The target is a UbiE/COQ5 methyltransferase from the fungal family Cordycipitaceae, or possibly one domain of it. Its binding site combines helices and loops, with many methionine, proline and aromatic side chains and a scattering of charges.

The target sequence: MSAHAGNMEKMSSTLSGSFSEADKHENTWVRTSKTIIAKLAAPLLPKMGLTADRTAPVTLLDNAAGAGVMAQEVNRTLPRTTLQAGSILATDFSEALVGITQERIKTEGWINTEARVADAQDTKLPDNTYSHVSILLGLHIIPNPDAAVKEAIRVLKPGGVFGATTFPTHTENKFWFADVKTAFDAMPFDAPLPDKMPMQMHDSGTWYEPAWVATHLESLGLKDVKVNVQGDSYYIRSADEFIDMFGMMLGFVTKMFWSEEQLAAHSADEVKALVHKHLVEKHKGQGWEVKWDVIYMTGRVDK

The starting design, a 73-residue minibinder with three helices: MPDSPSSYYRRYFERKLEKVREAVDNDDDDFDDDDMLRLLWWAFILFMVLGDEELLEEAVPVVRRLIRRRRRR

Modelled complex:
């Protein structure tokens, strides 16, 4: 629905206006999808057999697609003839994100790609249809991750490939969090921030533990299960770029963790200036690597 | 839209928020700190993904009350 997509963009701009001087012409979801999240997603493709030399047709369901990062990377990676012989369906439960992806398909020229609203837990898509199903950074958020995996198995063809990502526990490599934490710790006033981020939003298994994930995917019926923790990084050129990319996180954190008194005492501009000053000092006026570790998981349906 | 996929996720969040609100209102000491952290990040995810500012605004006062309780302990 176009009004929902407009509200998402307007609300994102409102938050950016509080803590960011970012470019207003491109939605943050699109910008991060083209840069940092694309780099995070890229290793999943070869693990799923989605490579530059692939000739066999691909019928991909990009489930819980967000702003279409997997569809983007598949379009960037596969030969045009392979893309023309197959199809990509990008789904998300958010009408707003589907709207963003629909616009991207048009303006970026993705081949045989469609975006649609669906619940990853119950897509209403036909059985035995897709050669590949991906769930990028979704299983730790989806309320019933087992339902989402079972749904992927249902819609996959015999021999089809499932791929997904989550974040592992016990890592300092969580994008923006380490830099914001040291900045808040350095502030000359009380700047509350939790000591850790939750690893998953539900109580259904431990999707942040690679060994558990491997055993659990096997128990759900997947074959040839492979689970790897793999790290990578993205070069942030300056404190300005960090705030531009992650400024919404500052707005969210202060709104949720700071009291009304703290928010009244410390403006968004002051907070941004203090974070900026800290990051310039921490990184000695240079750019730096923002790092992550990700659990990459794949499996094959034997039905 | 009550039958949309986003409605399911909104109801899931609303149920979680109501459980926390009740625990805070009743001064229930059994509430888990991990549940609070999950509620905070759910609010963030729903806000960022669905653009639903109303849900975020509902969560803020509950979270602030819970943070005050934790700091007193």
């Amino acid at each position: 629905m176009s009004a929902h997509a407009g509200n998402m963009e307007k609300m994102s701009s409102t938050l950016s206006g509080s803590f960011s001087e970012a470019d207003k012409h491109e939605n943050t979801w699109v910008r991060t999808s083209k840069t940092i999240i694309a780099k995070l997603a890229a290793p999943l493709l070869p693990k799923m057999g989605l490579t530059a030399d692939r000739t066999a047709p691909v019928t991909l369901l990009d489930n819980a697609a967000g702003a279409g990062v997997m569809a983007q990377e598949v379009n960037r990676t596969l030969p045009r003839t392979t893309l023309q012989a197959g199809s990509i369906l990008a789904t998300d439960f958010s009408e707003a994100l589907v709207g963003i992806t629909q616009e991207r398909i048009k303006t970026e020229g993705w081949i045989n790609t469609e975006a649609r609203v669906a619940d990853a837990q119950d897509t209403k898509l036909p059985d035995n249809t897709y050669s590949h199903v991906s769930i990028l950074l979704g299983l730790h958020i989806i309320p019933n991750p087992d339902a989402a995996v079972k749904e992927a198995i249902r819609v996959l063809k015999p021999g089809g490939v499932f791929g997904a990502t989550t974040f592992p526990t016990h890592t300092e490599n969580k994008f923006w969090f380490a830099d914001v934490k040291t900045a808040f710790d350095a502030m000359p006033f009380d700047a509350p921030l939790p000591d850790k981020m939750p690893m998953q939003m539900h109580d259904s298994g431990t999707w942040y533990e690679p060994a558990w994930v491997a055993t659990h995917l096997e128990s759900l019926g997947l074959k040839d299960v492979k689970v790897n923790v793999q790290g990578d990084s993205y070069y942030i050129r300056s404190a300005d770029e960090f705030i531009d990319m992650f400024g919404m996180m500052l707005g969210f954190v202060t709104k949720m963790f700071w009291s009304e008194e703290q928010l009244a005492a410390h403006s968004a501009d002051e907070v941004k200036a203090l974070v900026h000053k800290h990051l310039v000092e921490k990184h000695k006026g240079q750019g730096w690597e923002v790092k992550w570790d990700v659990i990459y998981m794949t499996g094959r349906v034997d039905k | 839209m009550p039958d949309s996929p986003s409605s399911y996720y909104r109801r899931y969040f609303e149920r979680k928020l109501e459980k926390v609100r009740e625990a805070v209102d009743n001064d229930d000491d059994d509430f888990d700190d991990d549940d609070m952290l999950r509620l905070l990040w759910w609010a963030f995810i729903l806000f960022m993904v669905l653009g639903d500012e109303e849900l975020l605004e509902e969560a803020v006062p509950v979270v602030r009350r819970l943070i005050r309780r934790r700091r007193r302990r």

All the structures and binding effects here are computational predictions, not measurements. Each candidate carries mutations in the binder and is compared with the best design so far.

Does Y9T/E57D help or hurt binding? Neither, by prediction, so the starting design stays. In helix 1, Thr9 still packs against the target's Phe93 and Pro143 but lacks tyrosine's hydrogen bond to Asp119. In helix 3, the shorter Asp57 preserves the salt bridge to the target's Lys255.

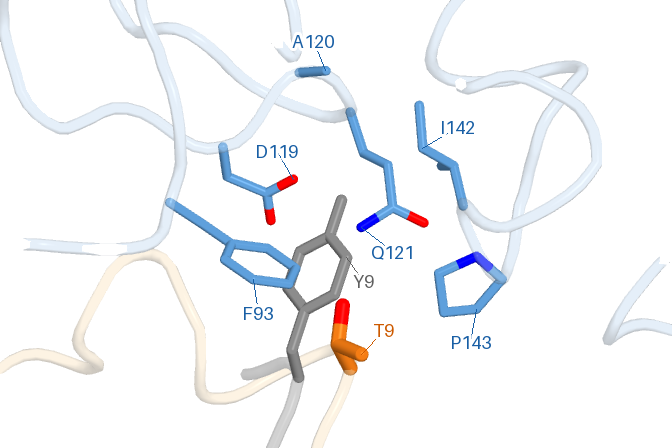
Y9T near the target's Phe93, Asp119 and Pro143, with the old side chain in gray, the new in orange and target residues in blue. Dashes in these pictures mark polar contacts in a single prediction; the text follows the consensus of the predictions, so the two can differ.

Does the Y9W/F44V variant lose affinity? Yes, in the prediction, and it is dropped. Trp9 adds contact with the target's Ile142 but gives up the hydrogen bond to Asp119. In helix 2, the small Val44 keeps the target's Phe252 while trading Met249 for Met256. Either mutation could be responsible.

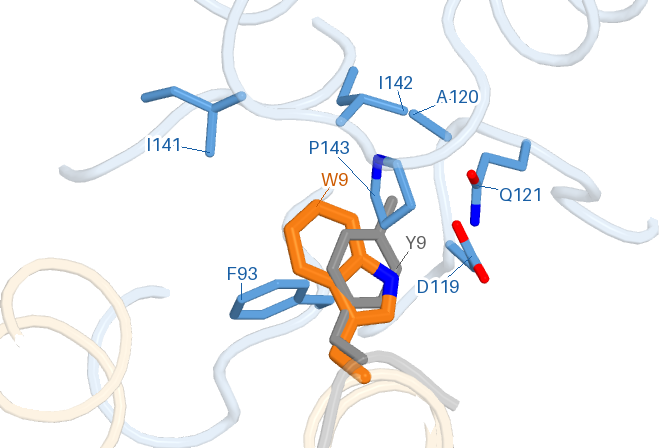
Y9W beside the target's Phe93, Asp119, Ile142 and Pro143.

Is the L40I version a better binder? Yes, it is predicted to be, and it becomes the best design so far. Leu40, in helix 2, rests against the target's Met256 and Phe257; isoleucine keeps both and reaches Phe252 too. Branching closer to the backbone seems to suit this hydrophobic patch.

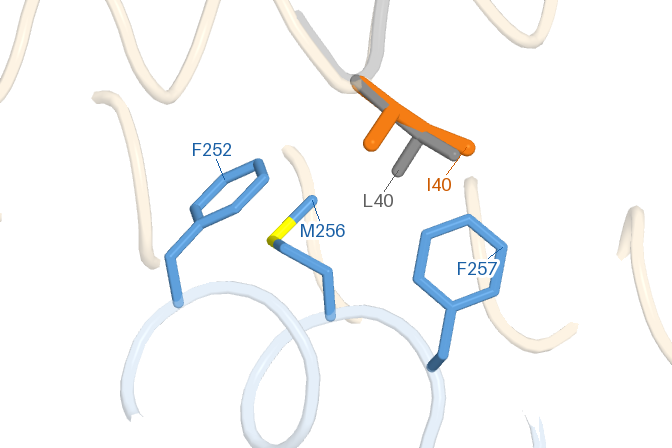
L40I with the target's Phe252, Met256 and Phe257.

Would Y8K/F44L count as affinity maturation? No, computed affinity stays flat, and the pair is left behind. Tyr8 lies against the target's Pro143, whereas lysine only grazes Asp119. Leu44 loses the target's Met248 but holds Met249 and Phe252, suggesting that a sizeable nonaromatic side chain can serve here.

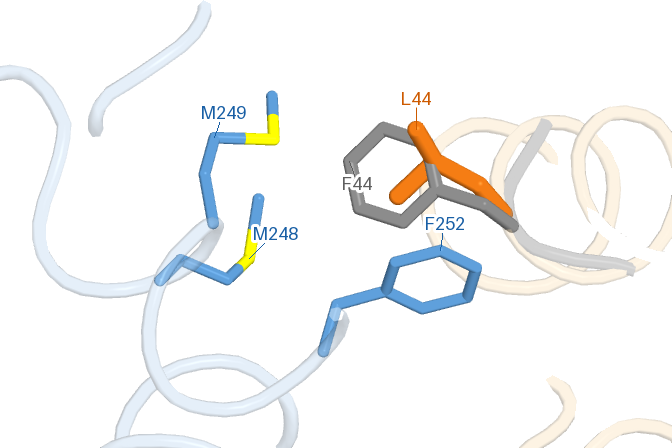
F44L alongside the target's Met248, Met249 and Phe252.

Could F13L/R38G weaken the interaction? Yes, the predicted loss is large, and neither is kept. Position 13 has no lasting contact with the target either way. Arg38 packs on the target's Met201, hydrogen-bonds to the Gln200 backbone and pairs with Asp203, while glycine hardly touches Met201. Glycine may also destabilize helix 2, though a contribution from F13L cannot be excluded.

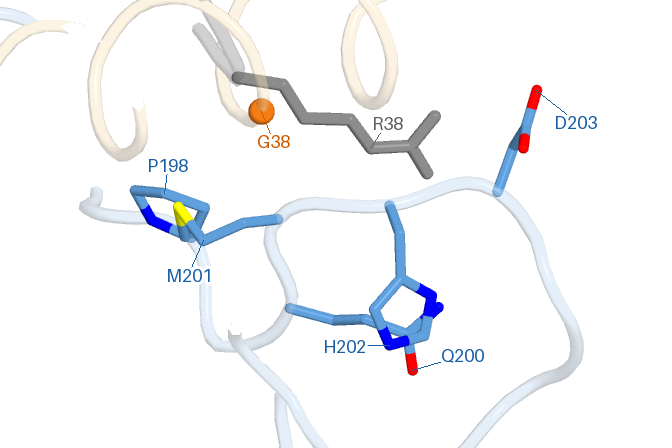
R38G near the target's Gln200, Met201 and Asp203.

Does S6A/W42F hurt or help? It is predicted to help, and both mutations carry forward. Position 6 only brushes the target's Phe93, before and after. Phe42 covers the target's Ile141, Pro143 and Met201 just as tryptophan does, with a smaller ring. Elsewhere, the target's Asp203 swaps its salt bridge from the binder's Arg38 to Lys16. These contacts do not reveal which mutation earns the gain.

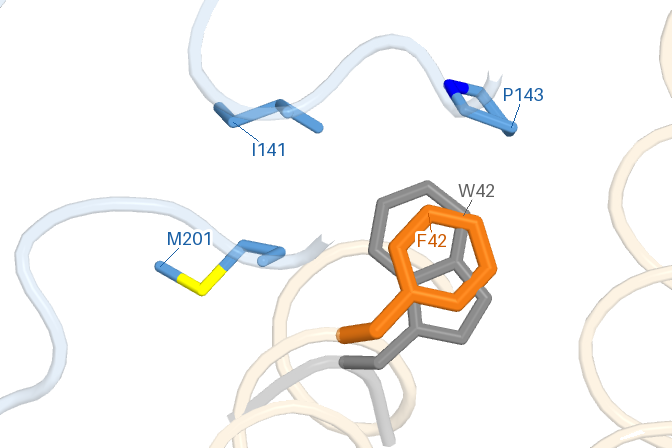
W42F against the target's Ile141, Pro143 and Met201.

Is affinity lost with F47G? Yes, computed affinity falls, so Phe47 stays. Its ring extends from helix 2 to the target's Met11, Leu15 and Met248. Glycine has no side chain to offer, and losing that hydrophobic packing is a plausible cause.

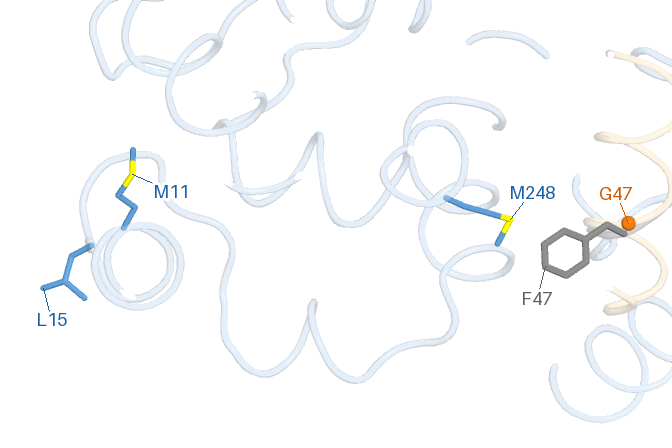
F47G with the target's Met11, Leu15 and Met248.

Does Y9I make a better binder? No, a poorer one in the prediction, and it is discarded. Isoleucine keeps the target's Phe93 and Pro143 but loses both packing and hydrogen bonding with Asp119. The earlier threonine candidate tolerated losing that bond, so it cannot be the whole explanation. Here the binder's Phe42 also slips off the target's Ile141 and Pro143, which may matter.

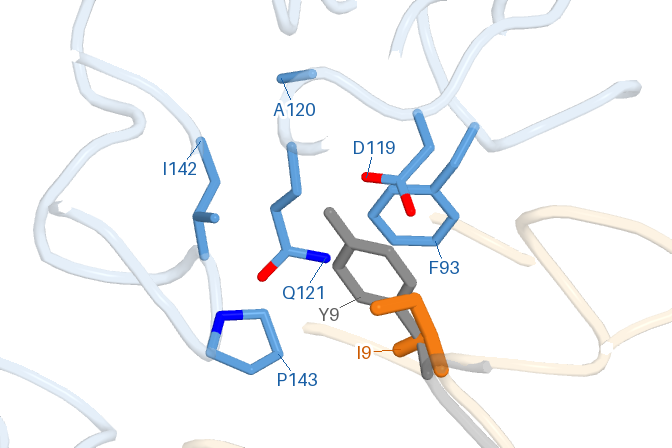
Y9I beside the target's Phe93, Asp119 and Pro143.

Is V24I/V63L an affinity-maturing change? Yes, modelled affinity rises, making this the best design so far. Position 24 stays clear of the target, while position 63, in helix 3, packs on the target's Met256 with either side chain. Leucine may fit more snugly or favor the helix, but the two mutations' effects cannot be separated.

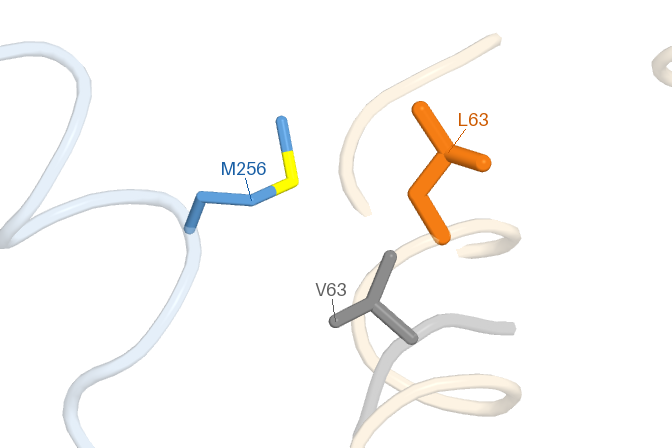
V63L next to the target's Met256.

Could F47G weaken the interaction on this updated design? Unlikely: predicted binding stays similar, and the mutation is not adopted. In this model, Phe47 has no steady contact with the target to begin with, and neither does glycine. The cost of removing the ring appears to depend on whether it is engaged.

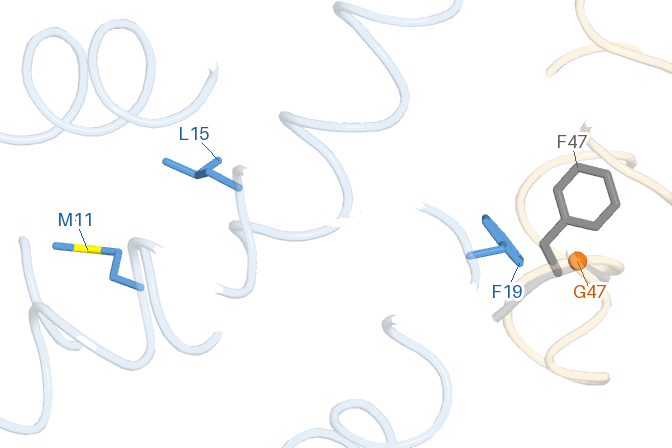
F47G near the target's Met11, Leu15 and Phe19.

Does L37N help or hurt? It hurts predicted binding, so leucine remains. Leu37, in helix 2, sits against Pro194 and Pro198 in a target loop, whereas asparagine only skims Pro198. Proline rings present a nonpolar surface, probably a poor match for a polar amide.

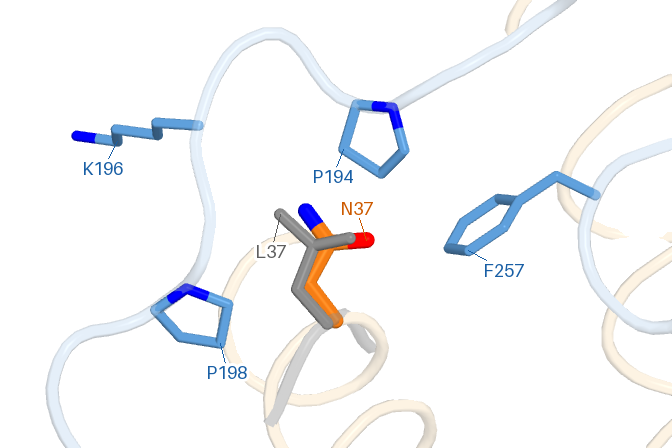
L37N by the target's Pro194, Lys196 and Pro198.

Does the L56Y variant lose affinity? No, it is predicted to gain, and it takes over as the best design so far. Leu56, in helix 3, touches just Leu15 on the target. Tyrosine extends that contact to Met11 and Thr14, so its broad ring probably helps by covering more of this target helix.

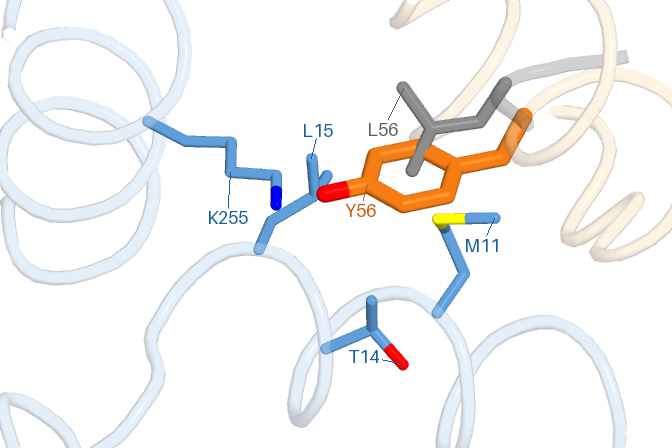
L56Y with the target's Met11, Thr14 and Leu15.

Is the F42Y/L63Q version a better binder? No, it is computed to be poorer and is set aside. Tyr42 keeps the target's Ile141 and Met201 but loses Pro143, and Gln63 still meets the target's Met256. Both mutations bring polar groups to hydrophobic surfaces, which could explain the decline, though neither is tested alone.

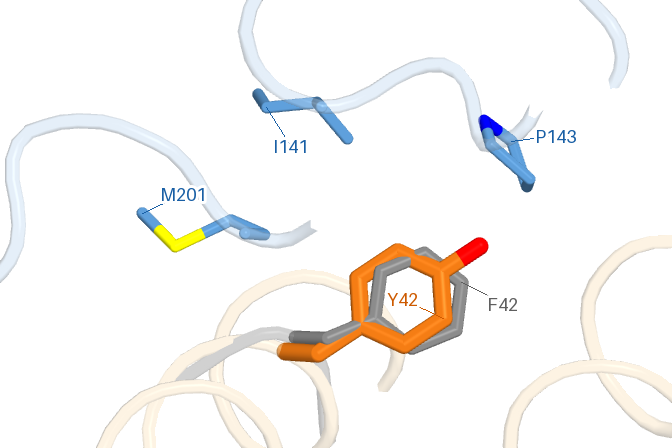
F42Y beside the target's Ile141, Pro143 and Met201.

Would M48Y/I67R mature affinity? No, predicted affinity erodes sharply, and both are rejected. Met48 packs against the target's Trp29 and Met248; the stiffer, bulkier tyrosine exchanges Trp29 for Met11. In helix 3, Arg67 keeps the target's Phe257 and hydrogen-bonds to its backbone, but loses isoleucine's contact with Met256. Disrupted hydrophobic packing at either position could be the cause.

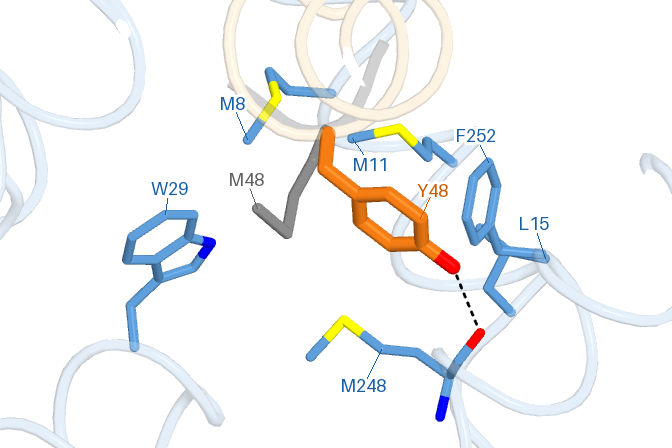
M48Y among the target's Met11, Trp29 and Met248.

Could Y12F weaken the interaction? Yes, the prediction is far worse, so Tyr12 stays. Both rings pack from helix 1 onto the target's Pro143, and the only chemical difference is a hydroxyl with no evident hydrogen bond to the target. Some packing shifts elsewhere, including the binder's Phe42 leaving the target's Ile141, but the contacts do not explain so large a loss.

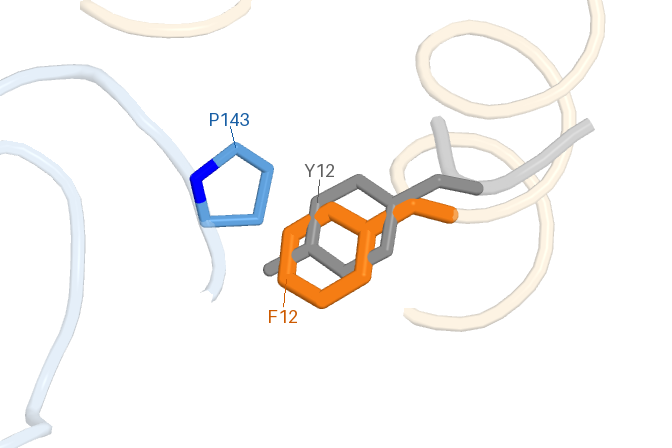
Y12F next to the target's Pro143.

The best design overall carries S6A/V24I/L40I/W42F/L56Y/V63L. It is predicted to bind far better than the starting design, with a confidently modelled interface.

Its sequence: MPDSPASYYRRYFERKLEKVREAIDNDDDDFDDDDMLRLIWFAFILFMVLGDEELYEEAVPVLRRLIRRRRRR

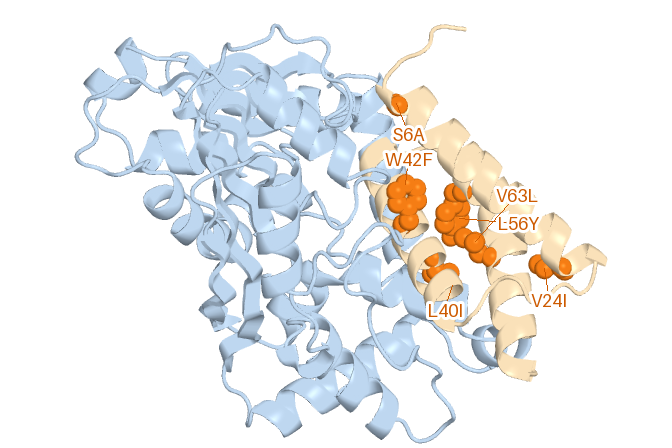
The final complex, with the target in pale blue, the binder in pale orange and side chains that differ from the start as orange spheres.

What does this target want from a binder? The predictions favor a hydrophobic face on helix 2: Leu37 against the target's loop prolines, Ile40 against its Phe252 and Phe257, and Phe42 against its Ile141, Pro143 and Met201. Position 44 appears to accept phenylalanine or leucine, and Phe47, which meets the target again in the final model, is worth keeping. Met48 and the untested Trp41, Ile45 and Val49 fill out this face.

On either side, the predictions favor tyrosines at binder positions 9 and 12 by the target's Pro143, Tyr56 along its Met11 to Leu15 stretch, and nonpolar Leu63 and Ile67 on its Met256. Arg38 seems worth retaining, although its salt bridge looks dispensable.

They argue against asparagine at 37, isoleucine at 9, phenylalanine at 12 and removing an engaged ring at 47. Glycine at 38, valine at 44, tryptophan at 9, tyrosine at 42 or 48, and polar side chains at 63 or 67 also warrant caution, though each fares poorly only as part of a pair.